Side-chain variants of a minibinder against Paenibacillus YhcF

The target is YhcF, a GntR-family DNA-binding transcriptional regulator from Paenibacillus, or possibly one domain of it. The site comprises its N-terminal strand, a neighbouring patch of strand and helix, and a loop near the C-terminus.

Target sequence: MFIELDLQGDVPLHEQIAQQIIAGIASGTLKPGKTLPSAKRLAADLRIKSQTVQKAYRTLQQDGFLLERYDGRLGMLVPTKEEMPRLTERYMDRLNSKLRSLAAEGRARGMTEAEFSRACVAIYRSDLSRMGDSLE

Starting 65-residue binder: GRYIFYFWNDDGLSATLPFRASPEEFREGVEEFLRRIRAIAREKGRLRPEDLEREVERFVRKYMQ

The predicted pose of the binder on its target:
């Protein structure tokens, strides 16, 4: 399992950490039932504020992508396949809201439906845990 | 450095790769690092601390000069 961070990017670090963990779950590099380091350990190793990692872990826990073990002192658990969160109305609403904004700008800039669809499919099929194609 | 790469496994091994690399070098260096440690784990049945340390030193020597 790994995390890649862009310290000078526009995305807050706690969001980057959360996105990297979800990408690891989606790709299978972070397997069901495995443990992550404690927030304190991860923050020390990354040389960032503990509150940044704690915020990422809380967000993931609230969304059901991490399970707390002994109040987080022993780390966080990745859900089993049976425990993994499902599609919810809340998630779908968030997805649709973001897609509406991206599609509106794309159409205003002259992007065709085919171009937008191809971009969506390409991203969905990519290795979401790597910053390769999105790095400047 | 602009980028941080952090690795960990189930045996409690972890490493942070330091960076002054360009975005392209960071991407390529991380791919090589992951490929090499996965190959070591496959060949030896597990990744040992000395293997990880050696690979981190290799990375630093290659991308920090």
């Amino acid at each position: 399992m790994f995390i890649e961070l862009d310290l000078q990017g526009d995305v807050p670090l706690h969001e980057q950490i959360a996105q990297q963990i979800i990408a690891g779950i989606a790709s299978g590099t972070l397997k069901p039932g495995k443990t992550l380091p404690s927030a304190k350990r991860l923050a020390a190793d990354l040389r960032i504020k503990s509150q940044t990692v704690q915020k990422a872990y809380r967000t993931l826990q609230q969304d059901g992508f991490l399970l707390e073990r002994y109040d987080g002192r022993l780390g966080m658990l990745v859900p089993t396949k049976e425990e993994m969160p499902r599609l919810t109305e809340r998630y779908m609403d968030r997805l649709n809201s973001k897609l509406r904004s991206l599609a509106a700008e794309g159409r205003a800039r002259g992007m065709t439906e085919a171009e937008f669809s191809r971009a969506c499919v390409a991203i969905y099929r990519s290795d979401l845990s790597r910053m390769g194609d999105s790095l400047e | 450095g602009r980028y941080i790469f952090y690795f960990w496994n189930d045996d409690g091994l972890s490493a942070t790769l330091p960076f002054r690399a360009s975005p392209e070098e960071f991407r390529e260096g991380v791919e090589e690092f992951l490929r090499r440690i996965r190959a070591i784990a496959r060949e030896k049945g597990r990744l040992r601390p000395e293997d990880l340390e050696r690979e981190v030193e290799r990375f630093v020597r290659k991308y920090m000069q």

The structures and binding effects described here are computational predictions, not measurements. In the starting model, the binder's first strand pairs with the target's N-terminal strand through backbone hydrogen bonds, and its first helix lies against that strand and the C-terminal loop. Every swap is in the binder, and each variant is built on and compared with the incumbent, the best design so far.

1. Tyr3→Arg replaces a first-strand ring that rests against target Asp6 and Leu135. With this swap, the binder is predicted to grip the target worse. The variant cannot be placed reliably, so no new contacts are available to explain the loss.

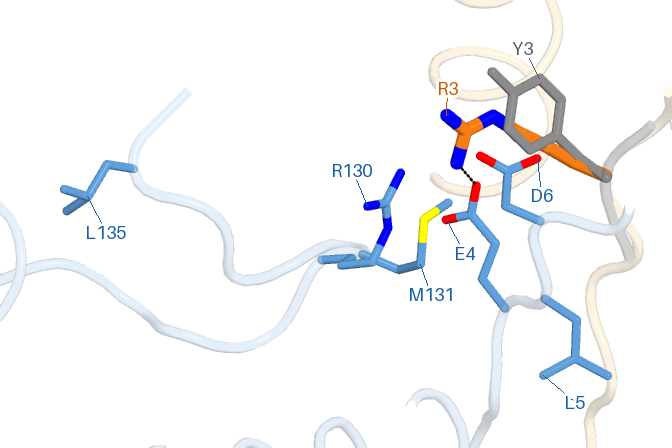
Tyr3→Arg, with the old side chain in gray, the new one in orange, and target residues including Asp6, Met131 and Leu135 in blue. These views use one predicted model apiece and draw its polar contacts as dashes; a bond that most other predictions lack is treated as absent in the text.

2. Ser14→Thr alters a second-strand residue that only grazes target Arg41 and Asp45. Under this swap, computed affinity goes up, and the variant becomes the incumbent. Thr14 is just as peripheral, but binder Tyr6 now reaches target Ile3 and Pro37, and binder Trp8 reaches target Leu30. Threonine is β-branched and favors strands, so it may help indirectly by steadying the binder's sheet.

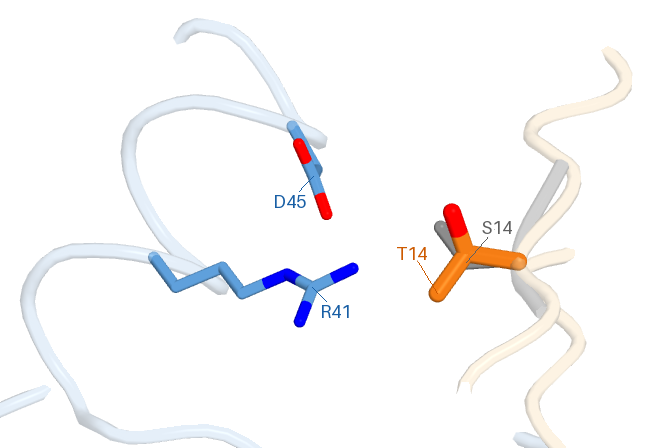
Ser14→Thr beside target Arg41 and Asp45.

3. Arg27→Leu changes a first-helix residue whose backbone hydrogen-bonds to target Arg130. The variant is expected to lose affinity. Leu27 keeps that bond and meets target Gly132 and Leu135, but binder Tyr6 parts from target Ile3 and Pro37, and binder Trp8 loses a hydrogen bond to the backbone of target Thr35. The added contact with the loop may not repay these losses along the strand.

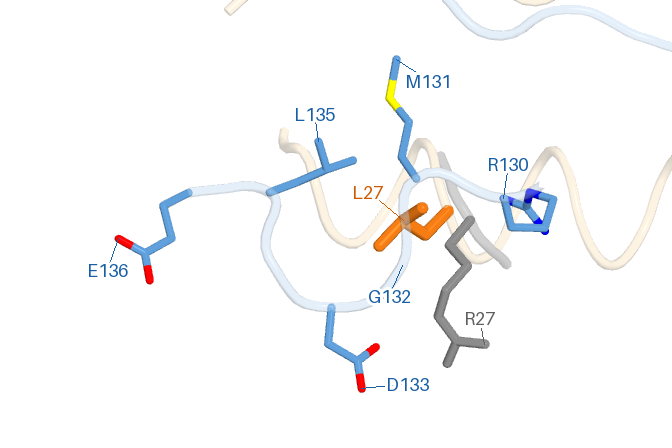
Arg27→Leu with target Arg130, Gly132 and Leu135.

4. Phe7→Ile replaces a first-strand ring in marginal contact with target Met1 and Phe2. When it is applied, modelled binding weakens sharply. No dependable arrangement of the complex emerges, and the old residue's light contacts do not explain so large an effect.

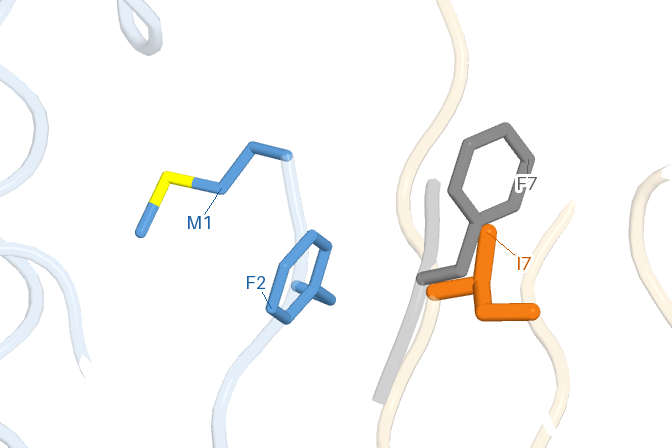
Phe7→Ile next to target Met1 and Phe2.

5. Tyr3→Asp/Tyr6→Asn changes two first-strand residues. Tyr3 touches target Asp6 and Met131, while Tyr6 sits among target Ile3, Pro37, Leu42, Asp45 and Leu46, hydrogen-bonding to Asp45 and, backbone to backbone, to Ile3. With both swaps, the binder is predicted to grip far worse. Its placement becomes uncertain. Asparagine is probably too small and polar for the patch Tyr6 covers, and Asp3 may repel target Asp6, but the effects cannot be separated.

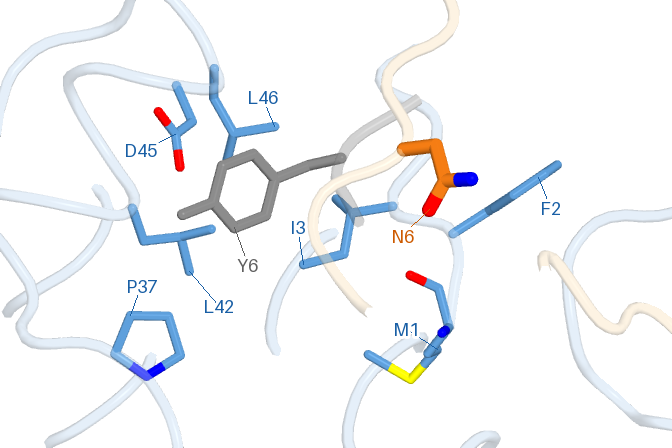
Tyr6→Asn among target Ile3, Pro37, Leu42, Asp45 and Leu46.

6. Glu31→Lys reverses the charge of a first-helix residue that forms a salt bridge with target Arg130. Under this swap, predicted affinity falls steeply. Lys31 lies against target Leu135 instead, and binder Arg27 loses its backbone bond to target Arg130. Binder Tyr3 and Tyr6 also leave target Met131 and Pro37, respectively. A positive charge in place of the arginine's acidic partner probably unsettles the contact between helix and loop.

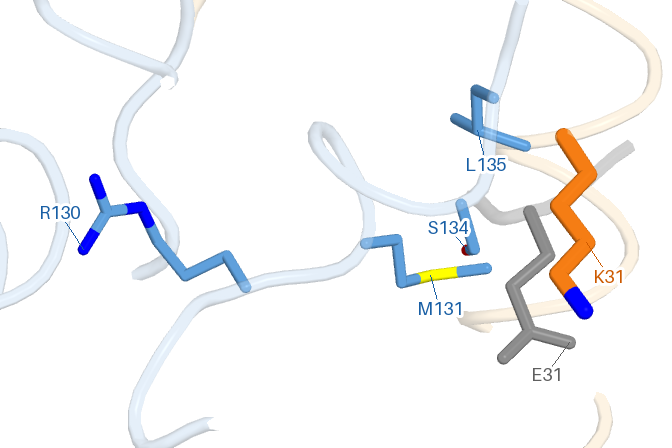
Glu31→Lys with target Arg130, Met131, Ser134 and Leu135.

7. Arg2→Leu/Thr14→Pro alters both strands. Arg2 forms a salt bridge with target Asp6, touches Gln8 and pairs with the backbone of Leu7, while Thr14 brushes target Arg41 and Asp45. The variant is expected to lose much of its affinity. The model offers no trustworthy binding geometry. Proline lacks an amide hydrogen and often disrupts sheets, making it a plausible cause, although it is not tested alone.

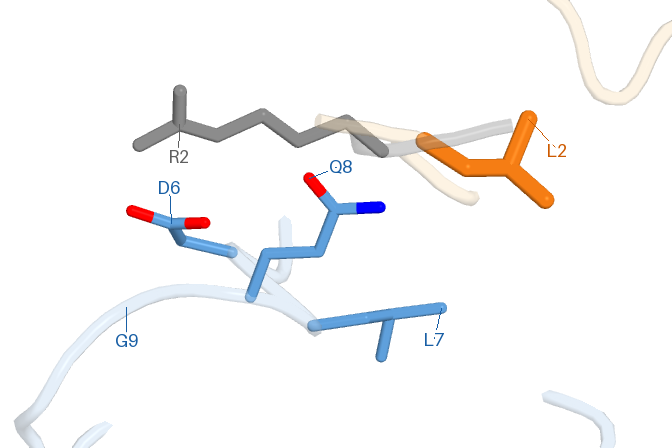
Arg2→Leu beside target Asp6, Leu7, Gln8 and Gly9.

8. Tyr3→Met/Arg27→Asp replaces the ring that meets target Asp6 and Met131, and reverses the charge of the residue whose backbone bonds to target Arg130. When the pair is applied, computed binding weakens greatly. The complex is too uncertain for its contacts to be read. Other swaps at each position are unfavorable on their own, so either change could contribute.

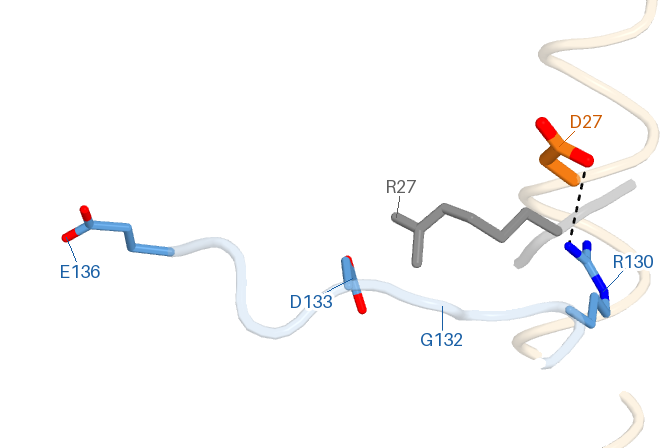
Arg27→Asp with target Arg130, Gly132, Asp133 and Glu136.

9. Arg2→Leu/Phe5→Leu replaces the arginine that bridges to target Asp6 and a first-strand ring lying against target Phe2 and Glu4. With these swaps, the binder is predicted to grip better, and both are carried forward. Binder Leu2 keeps the backbone pairing with target Leu7, rests against Leu7 and Gln8, and adds a hydrogen bond from its backbone to Gln8. Binder Leu5 retains contact with target Phe2. A closer fit at the strand's end may outweigh the lost salt bridge and some lost contacts of binder Tyr6 and Trp8, but neither swap can be credited alone. The result also points toward proline as the problem in variant 7.

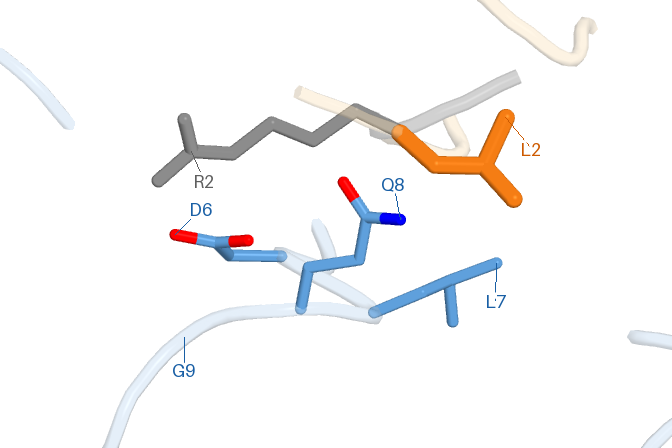
Arg2→Leu along the target segment from Asp6 to Gly9.

10. Leu34→Lys puts a charge on a first-helix residue that touches target Phe2. Under this swap, modelled affinity goes up, giving a new incumbent. Binder Lys34 still meets target Phe2 and adds a salt bridge with target Glu4. Lysine probably suits the spot because its hydrocarbon stem can cover the ring while its amine reaches the acid. Other contacts are exchanged, with binder Phe7, Pro23 and Phe26 gaining target Phe2, Gly132 and Met131, respectively.

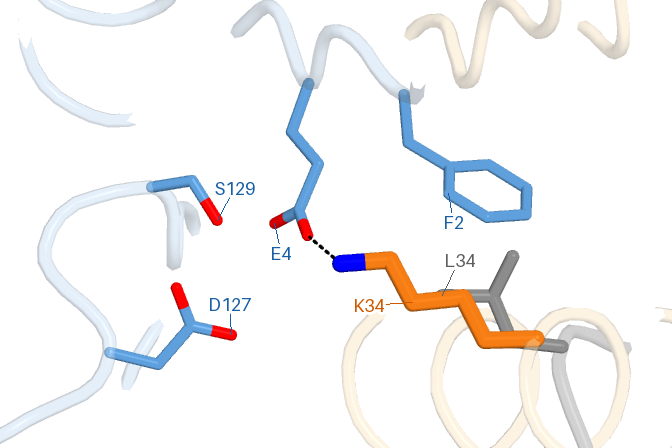
Leu34→Lys with target Phe2, Glu4, Asp127 and Ser129.

11. Phe7→Ile is now made in an incumbent whose Phe7 lies against target Phe2. The variant is expected to lose affinity. Ile7 still touches that ring, and although some contacts appear elsewhere, binder Pro23 leaves target Gly132. Together with variant 4, this suggests that a flat aromatic side chain serves the position better than a smaller, branched one.

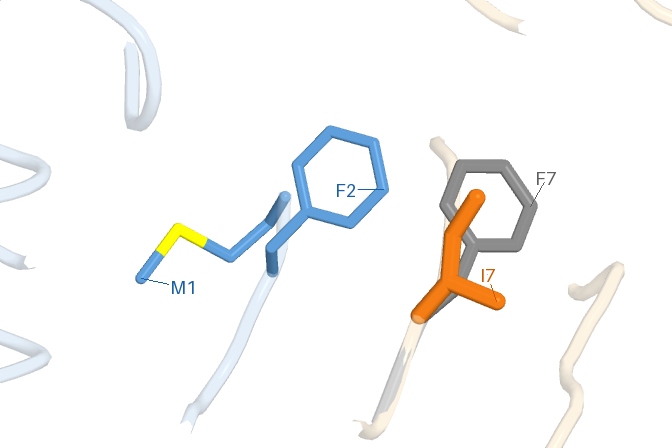
Phe7→Ile shown with target Met1 and Phe2.

12. Tyr6→Ala removes the ring that covers target Leu42, Asp45 and Leu46, along with its hydrogen bond to Asp45. When it is applied, predicted binding weakens severely. Ala6 preserves the backbone pairing with target Ile3 but no longer reaches the helix. Binder Trp8 picks up target Leu42, which apparently cannot make up for the missing ring.

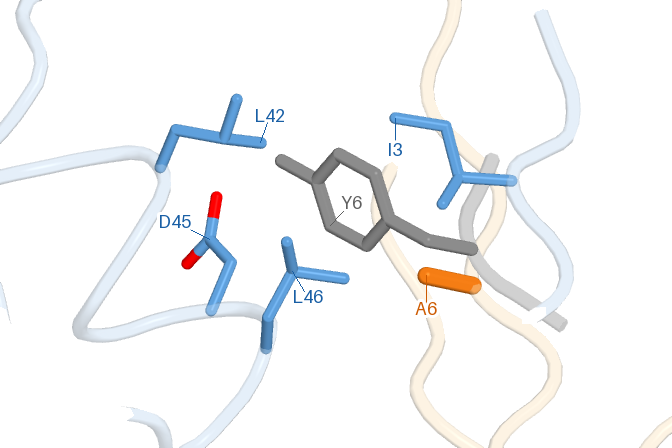
Tyr6→Ala among target Ile3, Leu42, Asp45 and Leu46.

13. Ile4→Val shortens a first-strand residue that pairs with the backbone of target Leu5 and touches target Leu7 and Leu46. With this swap, the binder is predicted to grip about the same, and the incumbent keeps Ile4. Val4 loses only the contact with target Leu46, which therefore seems to contribute little from this position.

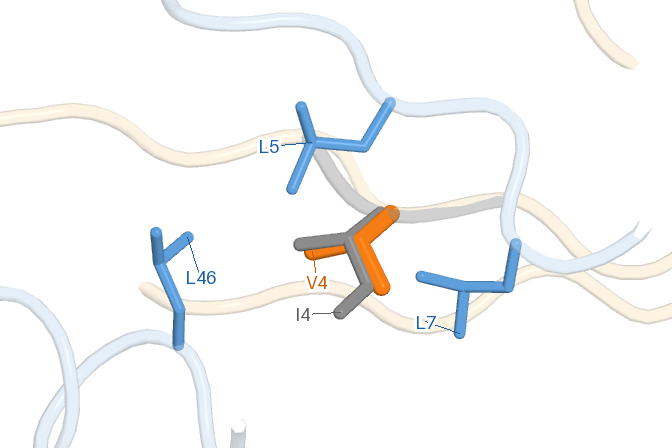
Ile4→Val beside target Leu5, Leu7 and Leu46.

14. Tyr6→Arg substitutes a long, charged side chain for the ring on target Leu42, Asp45 and Leu46. Under this swap, computed affinity drops sharply. Arg6 reaches the same residues and even forms a salt bridge with target Asp45, while binder Trp8 and Asp10 lose close contact with target Pro37 and Lys34, respectively. A flexible, charged group is probably a poor cover for the leucines, even with an acid nearby.

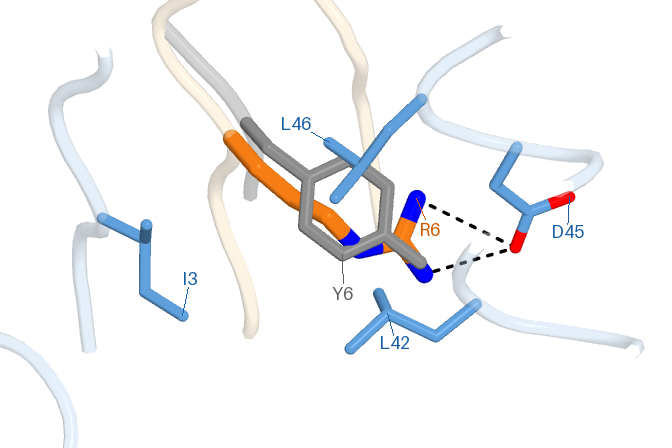
Tyr6→Arg with target Ile3, Leu42, Asp45 and Leu46.

15. Tyr3→Arg is made in the current incumbent, where Tyr3 touches only target Asp6. The variant is expected to lose affinity. Arg3 meets target Leu5, Asp6 and Met131 and forms salt bridges with Asp6 and Asp133. However, binder Leu2, Pro23 and Phe26 lose packing against target Gln8, Gly132 and Glu4, respectively. The new charge pairs may be worth less than the tyrosine and the fit around it.

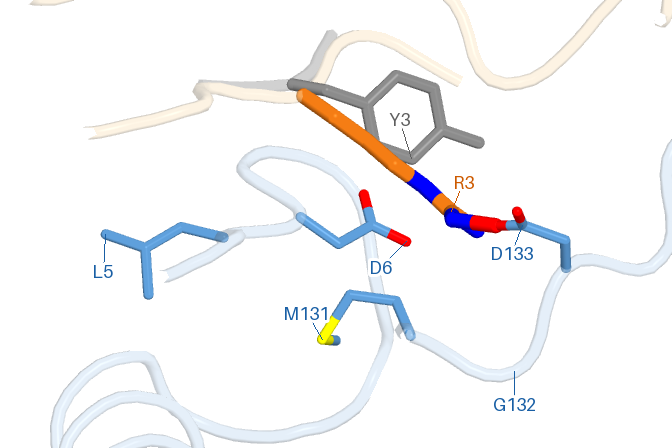
Tyr3→Arg with target Leu5, Asp6, Met131 and Asp133.

16. Arg27→Trp/Glu31→Arg changes two first-helix residues. In the incumbent, Arg27 forms salt bridges with target Glu4 and Asp133, lies against Arg130 and bonds to the backbone of Met131. Glu31 pairs with target Arg130, close to the like-charged Asp127. When both swaps are applied, modelled binding weakens. Trp27 rests on target Met131 and Gly132, while Arg31 finds no lasting partner. The lost salt bridges are a likely cause, though the share of each swap is unknown.

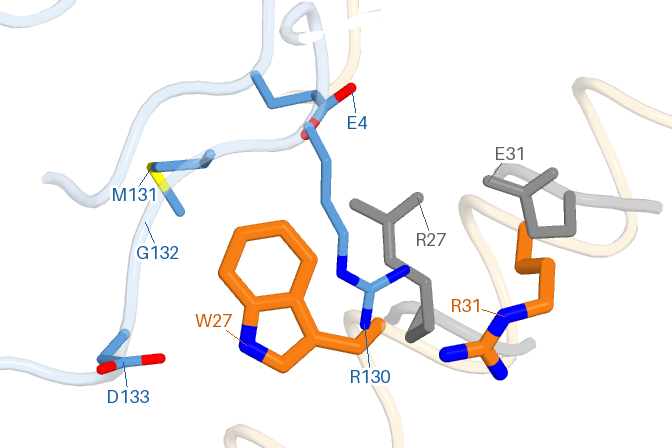
Arg27→Trp/Glu31→Arg with target Glu4, Arg130, Met131, Gly132 and Asp133.

The best design overall is variant 10, which carries Arg2→Leu/Phe5→Leu/Ser14→Thr/Leu34→Lys. It is predicted to bind far better than the start, and its interface is modelled with confidence.

Final binder sequence: GLYILYFWNDDGLTATLPFRASPEEFREGVEEFKRRIRAIAREKGRLRPEDLEREVERFVRKYMQ

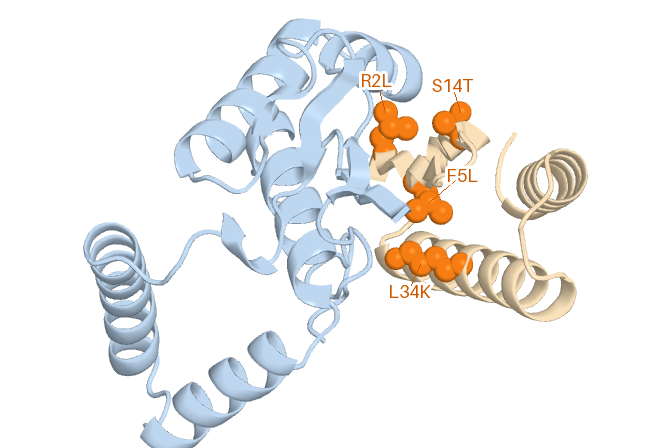
The final complex, with the target in pale blue, the binder in pale orange and the side chains that differ from the start as orange spheres.

Against this target, the predictions favor a binder strand whose residues 2, 4, 6 and 8 pair with the backbone of target Leu7, Leu5, Ile3 and Met1. Position 6 has the clearest side-chain preference, a tyrosine that covers target Leu42 and Leu46 and hydrogen-bonds to Asp45. Aromatic residues are also preferred at binder positions 3 and 7, whereas position 4 accepts isoleucine or valine. Leucines at 2 and 5 are favored as a pair, as is threonine over serine at 14. Binder Trp8 and Asp10 also engage the target, but no variant tests them.

On the binder helix, the predictions favor charges matched to the target: Arg27 for target Glu4 and Asp133, Glu31 for target Arg130, and Lys34 for target Glu4 and the nearby Phe2 ring. They argue against a small or charged residue at binder position 6, a positive charge at 31, a hydrophobic replacement at 27 and probably proline in the second strand. They also disfavor trading either first-strand tyrosine for arginine, even where the trade creates a salt bridge.